# Side-chain edits in a minibinder against a thioredoxin family protein

The binder, a helical miniprotein of 86 residues, covered a surface made largely of loops on a thioredoxin family protein from an Acidimicrobiaceae bacterium. Every structure and every effect on binding described here came from computation, not from measurement.

Target sequence: MELKVLYIDGCPNSASLIAKVRRIITDREDVSFEAVLVDDNNLARIANFHGSPTLLVNGRDPFWSGELSSYTEGLACRVFLDHQGKPIATPSDADLKRIIIARTD

Starting binder sequence: SLRGRVAFARELLELLDRDPEGRVDVAAVARRSPELAEDALAALERLGVSPEELSSPDPKTRLFAGRTFKNIVRALEEVDEARLRQ

Predicted structure:
């Protein structure tokens, strides 16, 4: 399993997500993790950036609906949704654990 | 109504998609849909972007805030549409 967090400098939510991911994978030797800074210099070369932060699991965003997957005209904050459909800054801990830990098959 | 809110959100997204400067006329949004404006601005605050940044004199700051606002409206439209289909 390969995890990436794509983030921009100055978005306050990326440090929180990175810290959550690192705690979840602390004992997982089968998981690689990389935090990748996105800016105007590399934005055009980065696939599947949907705002800061974006979590990629094996190159795909598990929180992205697909129909709007290519909407990235530039640097912006990423929107996540809670279970009630309310926009929030980072995924819930439960959702992150379900996606990262539930790879038993 | 929820249907009217979805229709306006779609209209708003088309206008925002056409503006490369990311400008958001918050007063106009609030006149058309007070509830959408309230929800979008509350979400902007939760994401750590002050609503004042939407009218920042710095074009880079204003563009970042405007793009984030657009992402929020798109997410809200998607949720509202799903509710209409239930």
């Amino acid at each position: 399993m390969e995890l990436k967090v794509l983030y921009i400098d100055g978005c306050p939510n990326s440090a929180s997500l990175i810290a959550k991911v690192r705690r979840i994978i602390t004992d997982r030797e089968d998981v690689s993790f990389e935090a990748v800074l996105v800016d105007d210099n590399n934005l055009a070369r980065i696939a599947n950036f949907h705002g800061s932060p974006t979590l990629l699991v094996n190159g795909r965003d598990p929180f992205w609906s697909g129909e709007l997957s290519s909407y990235t005209e530039g640097l912006a904050c990423r929107v996540f949704l809670d279970h009630q459909g309310k926009p929030i800054a980072t995924p819930s801990d439960a959702d992150l654990k379900r996606i990262i830990i539930a790879r038993t098959d | 109504s929820l249907r009217g809110r979805v229709a306006f959100a779609r209209e708003l997204l088309e206008l925002l998609d056409r503006d490369p400067e990311g400008r958001v006329d918050v007063a106009a949004v609030a006149r058309r849909s007070p509830e959408l404006a309230e929800d979008a601005l509350a979400a902007l605050e939760r994401l750590g972007v002050s609503p004042e940044e939407l009218s920042s004199p710095d074009p880079k700051t204003r563009l970042f805030a405007g793009r984030t606002f657009k992402n929020i409206v798109r997410a809200l439209e998607e949720v509202d549409e799903a509710r209409l289909r239930q």

At the start, the binder's helix 5 ran along the target loop containing Cys77, while helix 3 lay near the target's Pro87. Each step made one edit to the working design, the best binder up to that point, and was compared with it.

## Helix 5 along the target's loops

Asn71Ser, the first step, scored far below the starting design. The binder's asparagine had hydrogen-bonded to the backbone of target Cys77, whereas serine packed against target Tyr71 and bonded to its backbone instead. The shorter side chain probably could not reach the original partner, and the new bond did not appear to compensate.

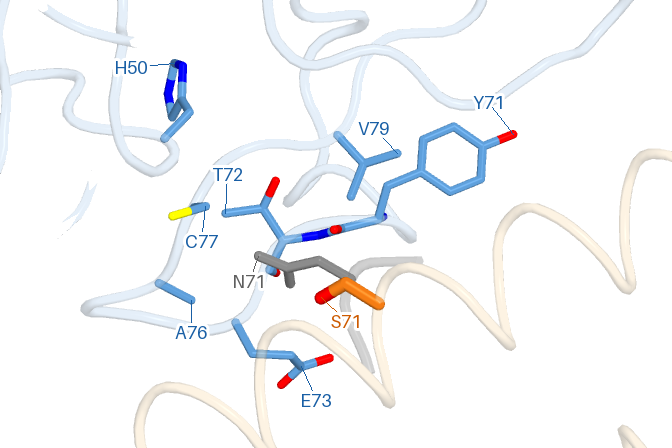
Asn71Ser near target Tyr71 and Cys77, with the old side chain in gray, the new one in orange and target residues in blue. Only one of the repeated predictions is pictured each time, with dashes for its possible hydrogen bonds; some don't hold up in repeat predictions, and the text doesn't count them.

Thr68Ile was expected to hurt binding severely. Threonine had both packed against target Cys77 and hydrogen-bonded to its backbone. Isoleucine is also branched but is larger and lacks the hydroxyl. The variant could not be placed reliably on the target, so its contacts remained unknown.

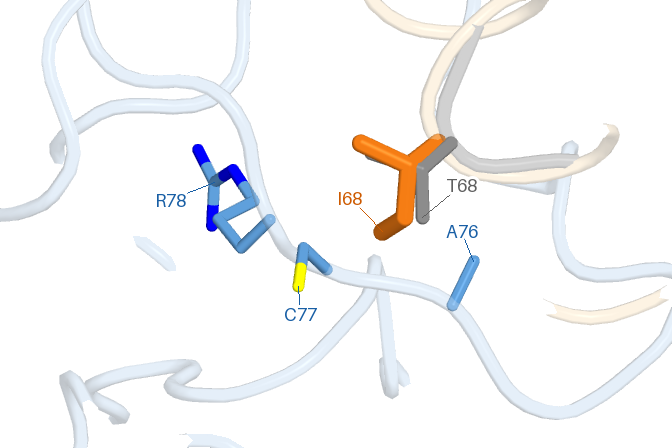
Thr68Ile, laid onto the earlier design's pose, beside target Ala76, Cys77 and Arg78.

With Val79Tyr, the design scored below the start. Valine had rested against target Leu81 and Gly85; tyrosine met Gln84 and Gly85, giving up the hydrophobic leucine. Binder Arg46 also lost its bond to the backbone of target Pro87, so the cost may not have been purely local.

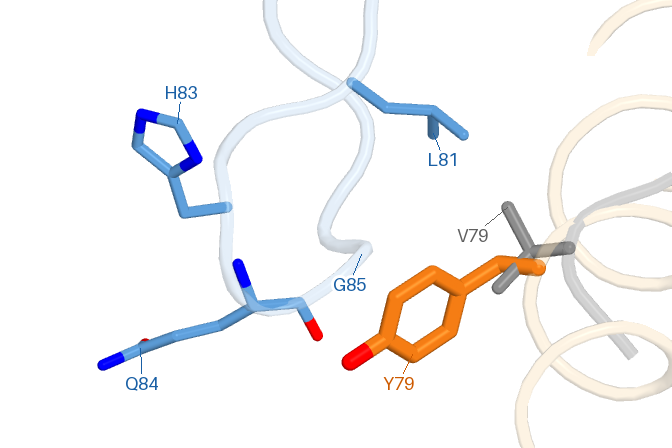
Val79Tyr among target Leu81, Gln84 and Gly85.

Arg74Glu made no appreciable difference to predicted binding. Arginine had lain against target Leu68 and Tyr71. Glutamate kept the tyrosine contact and hydrogen-bonded to target Ser70, suggesting that the sign of the charge mattered little here. The edit was not kept.

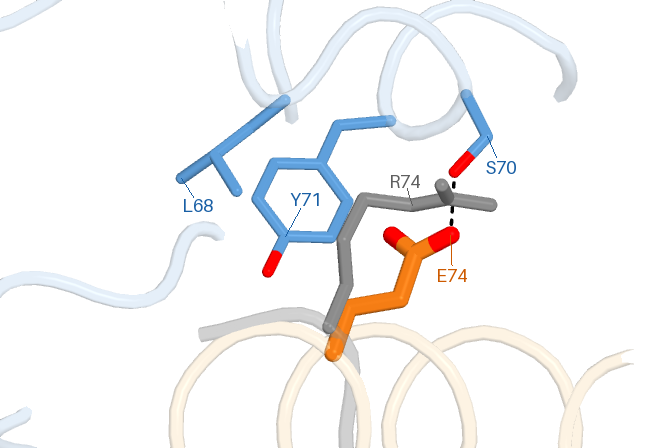
Arg74Glu with target Leu68, Ser70 and Tyr71.

A drop far below the working design followed Ala75Ile. Alanine had only grazed target Val79 and Leu81, and isoleucine packed against both. However, binder Arg67 lost its bond to the backbone of target Glu73, and binder Val79 left target Gly85. The added bulk may have kept the helix from seating closely.

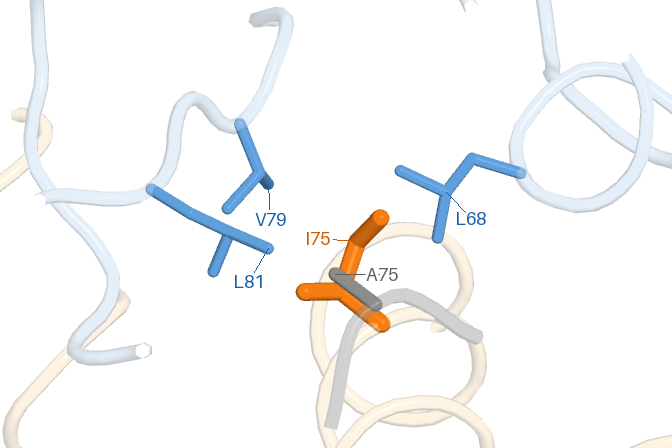
Ala75Ile facing target Val79 and Leu81.

Phe64Leu was expected to help, and it entered the working design. Phenylalanine had contacted target Ile8, Leu75, Ala76 and Cys77; leucine kept Ala76 and turned toward Gly10 and Cys11. A smaller, more flexible hydrophobic group may have fitted better between these loops, although the contacts did not clearly explain the gain, since binder Leu47 and Arg67 both lost hydrogen bonds.

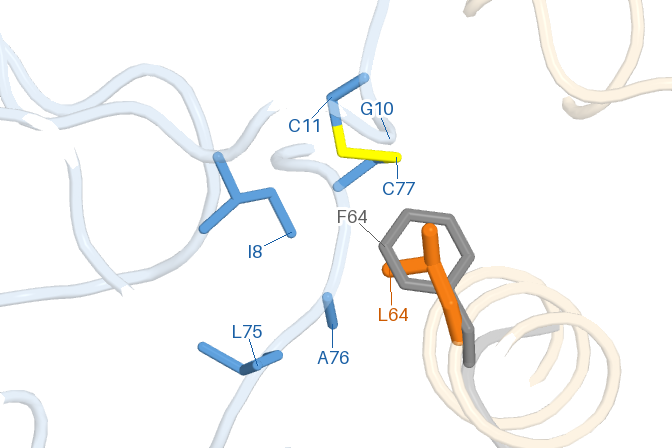
Phe64Leu near target Ile8, Gly10, Cys11 and Ala76.

## Helix 1 and the loop after helix 3

Ala9Met, in helix 1, scored far below the working design. The alanine had no consistent contact with the target, and the variant gave no dependable binding pose. Interface contacts offered no explanation, though the longer side chain might have disturbed the binder's own packing.

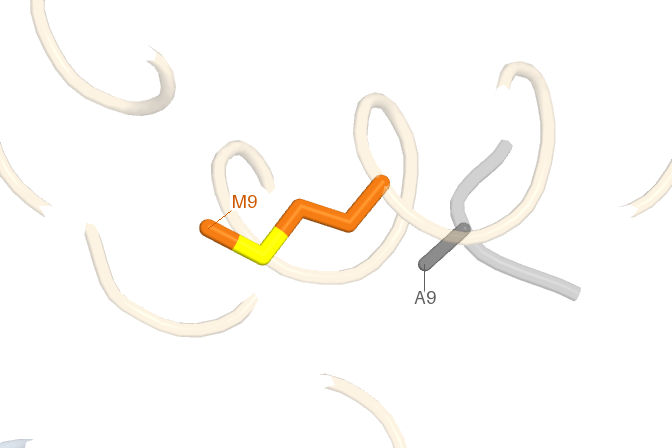
Ala9Met, laid onto the earlier design's pose, with no target residue near enough to be drawn.

Val49Ile scored above the working design and was carried forward alongside Leu64. From its loop, the binder's valine had only brushed target Cys77, whereas isoleucine packed against it. The extra carbon plausibly filled a small gap while preserving the branched, nonpolar shape.

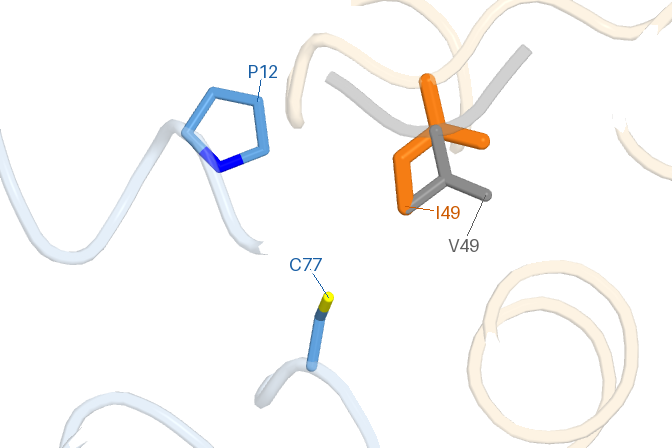
Val49Ile beside target Pro12 and Cys77.

## The later turns of helix 5 and the Pro87 patch

Arg74Trp was expected to hurt considerably. Arginine had packed against target Tyr71, and tryptophan moved to Ser70. Glutamate had been tolerated here and had retained the tyrosine contact, so the rigid ring seemed a likelier cause than the loss of positive charge.

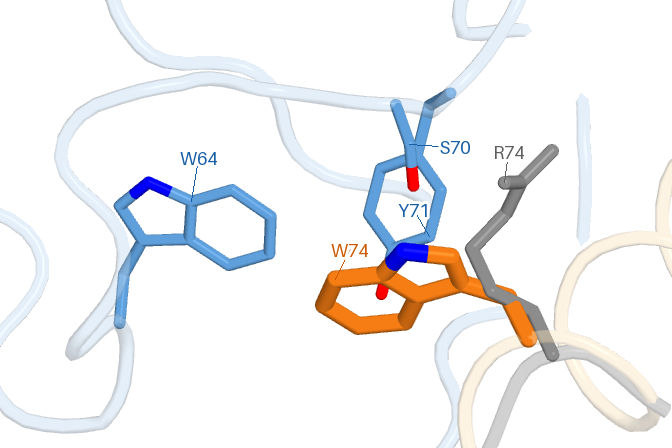
Arg74Trp near target Trp64, Ser70 and Tyr71.

Leu76Val left the design scoring below its parent. The binder's leucine had packed against target Pro87, which valine scarcely reached. Shorter reach, perhaps together with valine's lower preference for helices, could account for the loss.

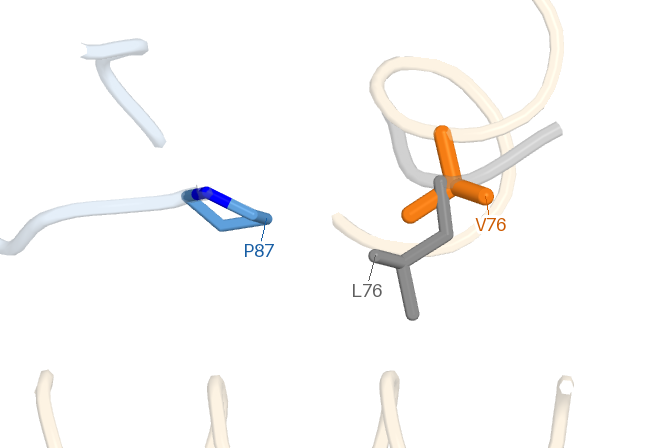
Leu76Val opposite target Pro87.

Arg46Tyr, in helix 3, was expected to help and joined the working design. Arginine had bonded to the backbone of target Pro87 but sat close to the similarly charged Lys86. Tyrosine removed that likely repulsion, packed against Pro87 and hydrogen-bonded to the backbone of target Ala89. The binder also shifted: its Leu47 gained target Pro12 and Arg78, and its Lys60 formed a salt bridge with target Asp40. The benefit may therefore have come partly from the new seating.

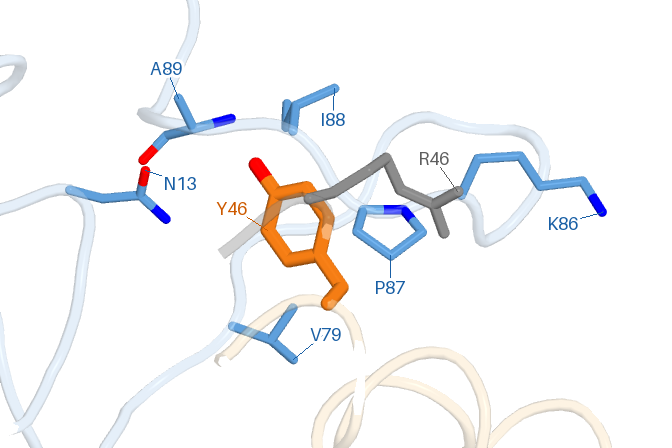
Arg46Tyr with target Lys86, Pro87 and Ala89.

Glu78Asp scored about level with the working design and was not adopted. Both acidic side chains hydrogen-bonded to target Ser65, so this contact apparently tolerated the shorter length.

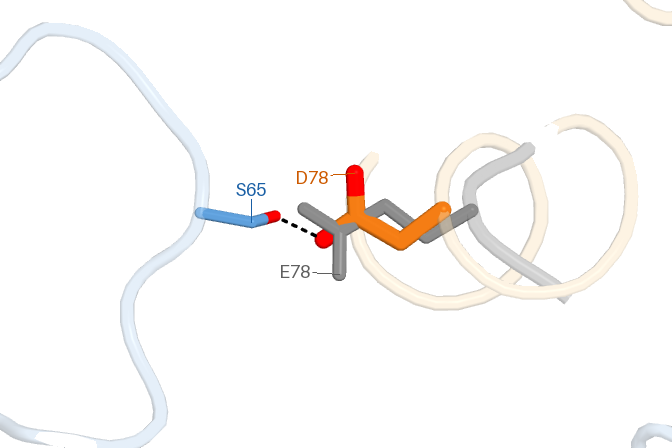
Glu78Asp next to target Ser65.

## Around target Ala76, Cys77 and Ala89

For Arg67Leu, the prediction fell far below the working design. Leucine packed against target Gly74 and Ala76, just as arginine had, so the local contacts did not explain the result. The binder did move, however, breaking the bond from its Tyr46 to target Ala89 and drawing its Leu47 away from target Pro12 and Arg78.

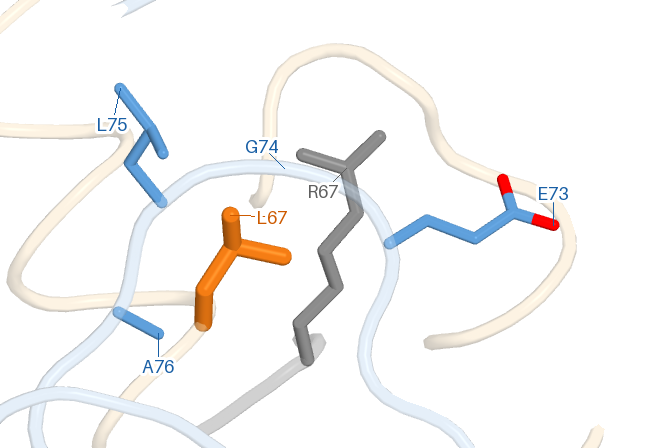
Arg67Leu against target Gly74 and Ala76.

Thr68Ser was expected to hurt greatly. Serine retained both the packing and the backbone hydrogen bond at target Cys77, yet the pose shifted and binder Tyr46 again lost its bond to target Ala89. Taken with the isoleucine result, this suggested that the site needed threonine's hydroxyl and methyl together in a compact side chain.

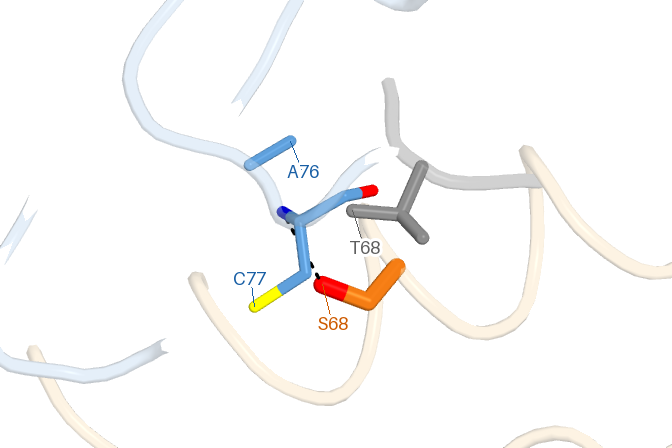
Thr68Ser beside target Ala76 and Cys77.

Tyr46Trp scored far below the working design. Tyrosine had packed against target Pro87 and bonded to the Ala89 backbone, whereas tryptophan made only glancing contact with either, and the binder shifted. An aromatic ring alone was evidently insufficient; tyrosine's size and terminal hydroxyl probably both mattered.

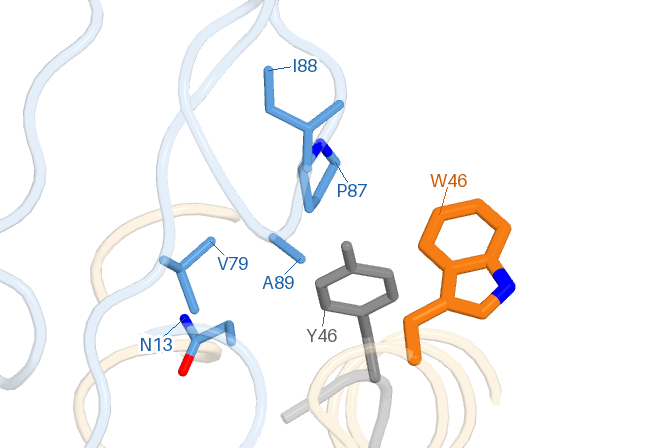
Tyr46Trp near target Pro87 and Ala89.

Arg67Pro was also expected to hurt, though less than leucine had. Arginine's packing against target Gly74 and Ala76 gave way to faint contacts with Thr72, Leu75 and Ala76, and the salt bridge from binder Lys60 to target Asp40 disappeared. Proline may have strained the helix, but both substitutions were also consistent with a preference for a long, flexible, polar side chain.

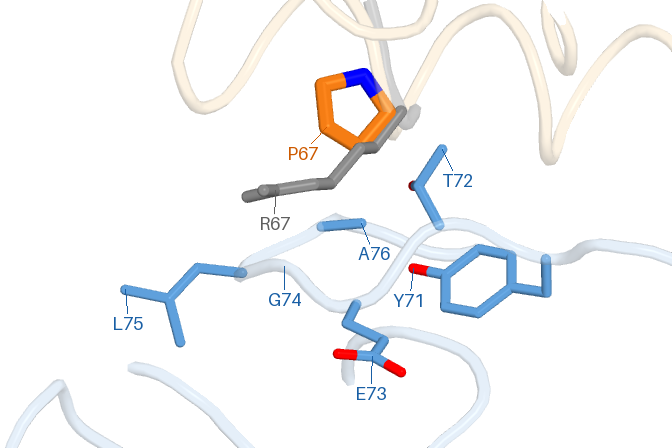
Arg67Pro alongside target Thr72, Gly74, Leu75 and Ala76.

Ile49Val, which restored the original loop residue, scored far below the working design. In this setting, both side chains touched target Cys77 only lightly. With valine, however, the pose changed and binder Tyr46 lost its hold on target Pro87 and Ala89. Isoleucine may thus have helped to position the binder, beyond any direct contact.

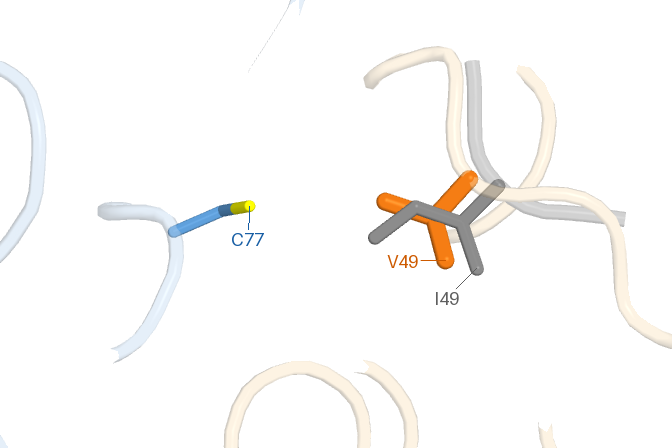
Ile49Val near target Cys77, with the earlier binder laid onto the new pose.

## The resulting complex

The best design was Arg46Tyr + Val49Ile + Phe64Leu. It scored far above the start, and its interface was predicted with confidence.

Final binder sequence: SLRGRVAFARELLELLDRDPEGRVDVAAVARRSPELAEDALAALEYLGISPEELSSPDPKTRLLAGRTFKNIVRALEEVDEARLRQ

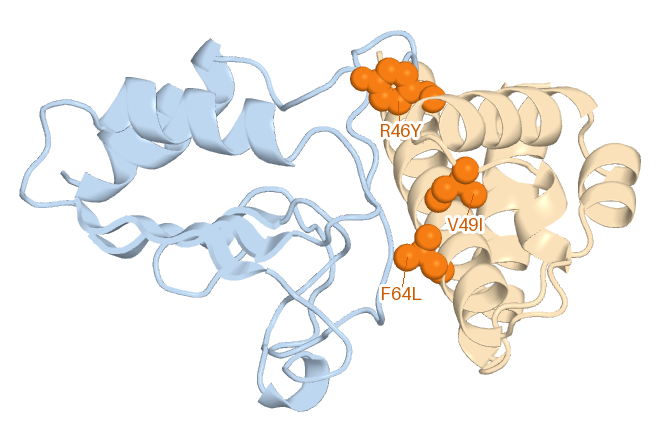
The whole final complex, with the target in pale blue, the binder in pale orange and side chains that differ from the start as orange spheres.

## What this target wants from a binder

The predictions favored a polar anchor on the backbone of target Cys77, supplied by binder Thr68 and Asn71. Around it, they favored medium-sized aliphatic side chains: leucine at binder position 64, isoleucine at 49, and Leu76 and Val79 near target Leu81, with a small alanine at 75. At position 46, tyrosine was preferred, offering a neutral ring for target Pro87 and a hydrogen bond to the Ala89 backbone. Arginine remained the best residue tried at 67.

Binder Leu47 and the salt bridges from binder Lys60 and Lys70 to target Asp40 and Glu73 completed the modelled anchoring, but these positions were never edited. Position 74 accepted either charge, and position 78 either acid.

The predictions argued against shortening binder residues 49, 68, 71 and 76, against tryptophan at 46 or 74, and against added bulk at 9, 68, 75 or 79. They also favored preserving the overall seating of the binder, since some edits that kept their local contacts scored poorly when the pose moved.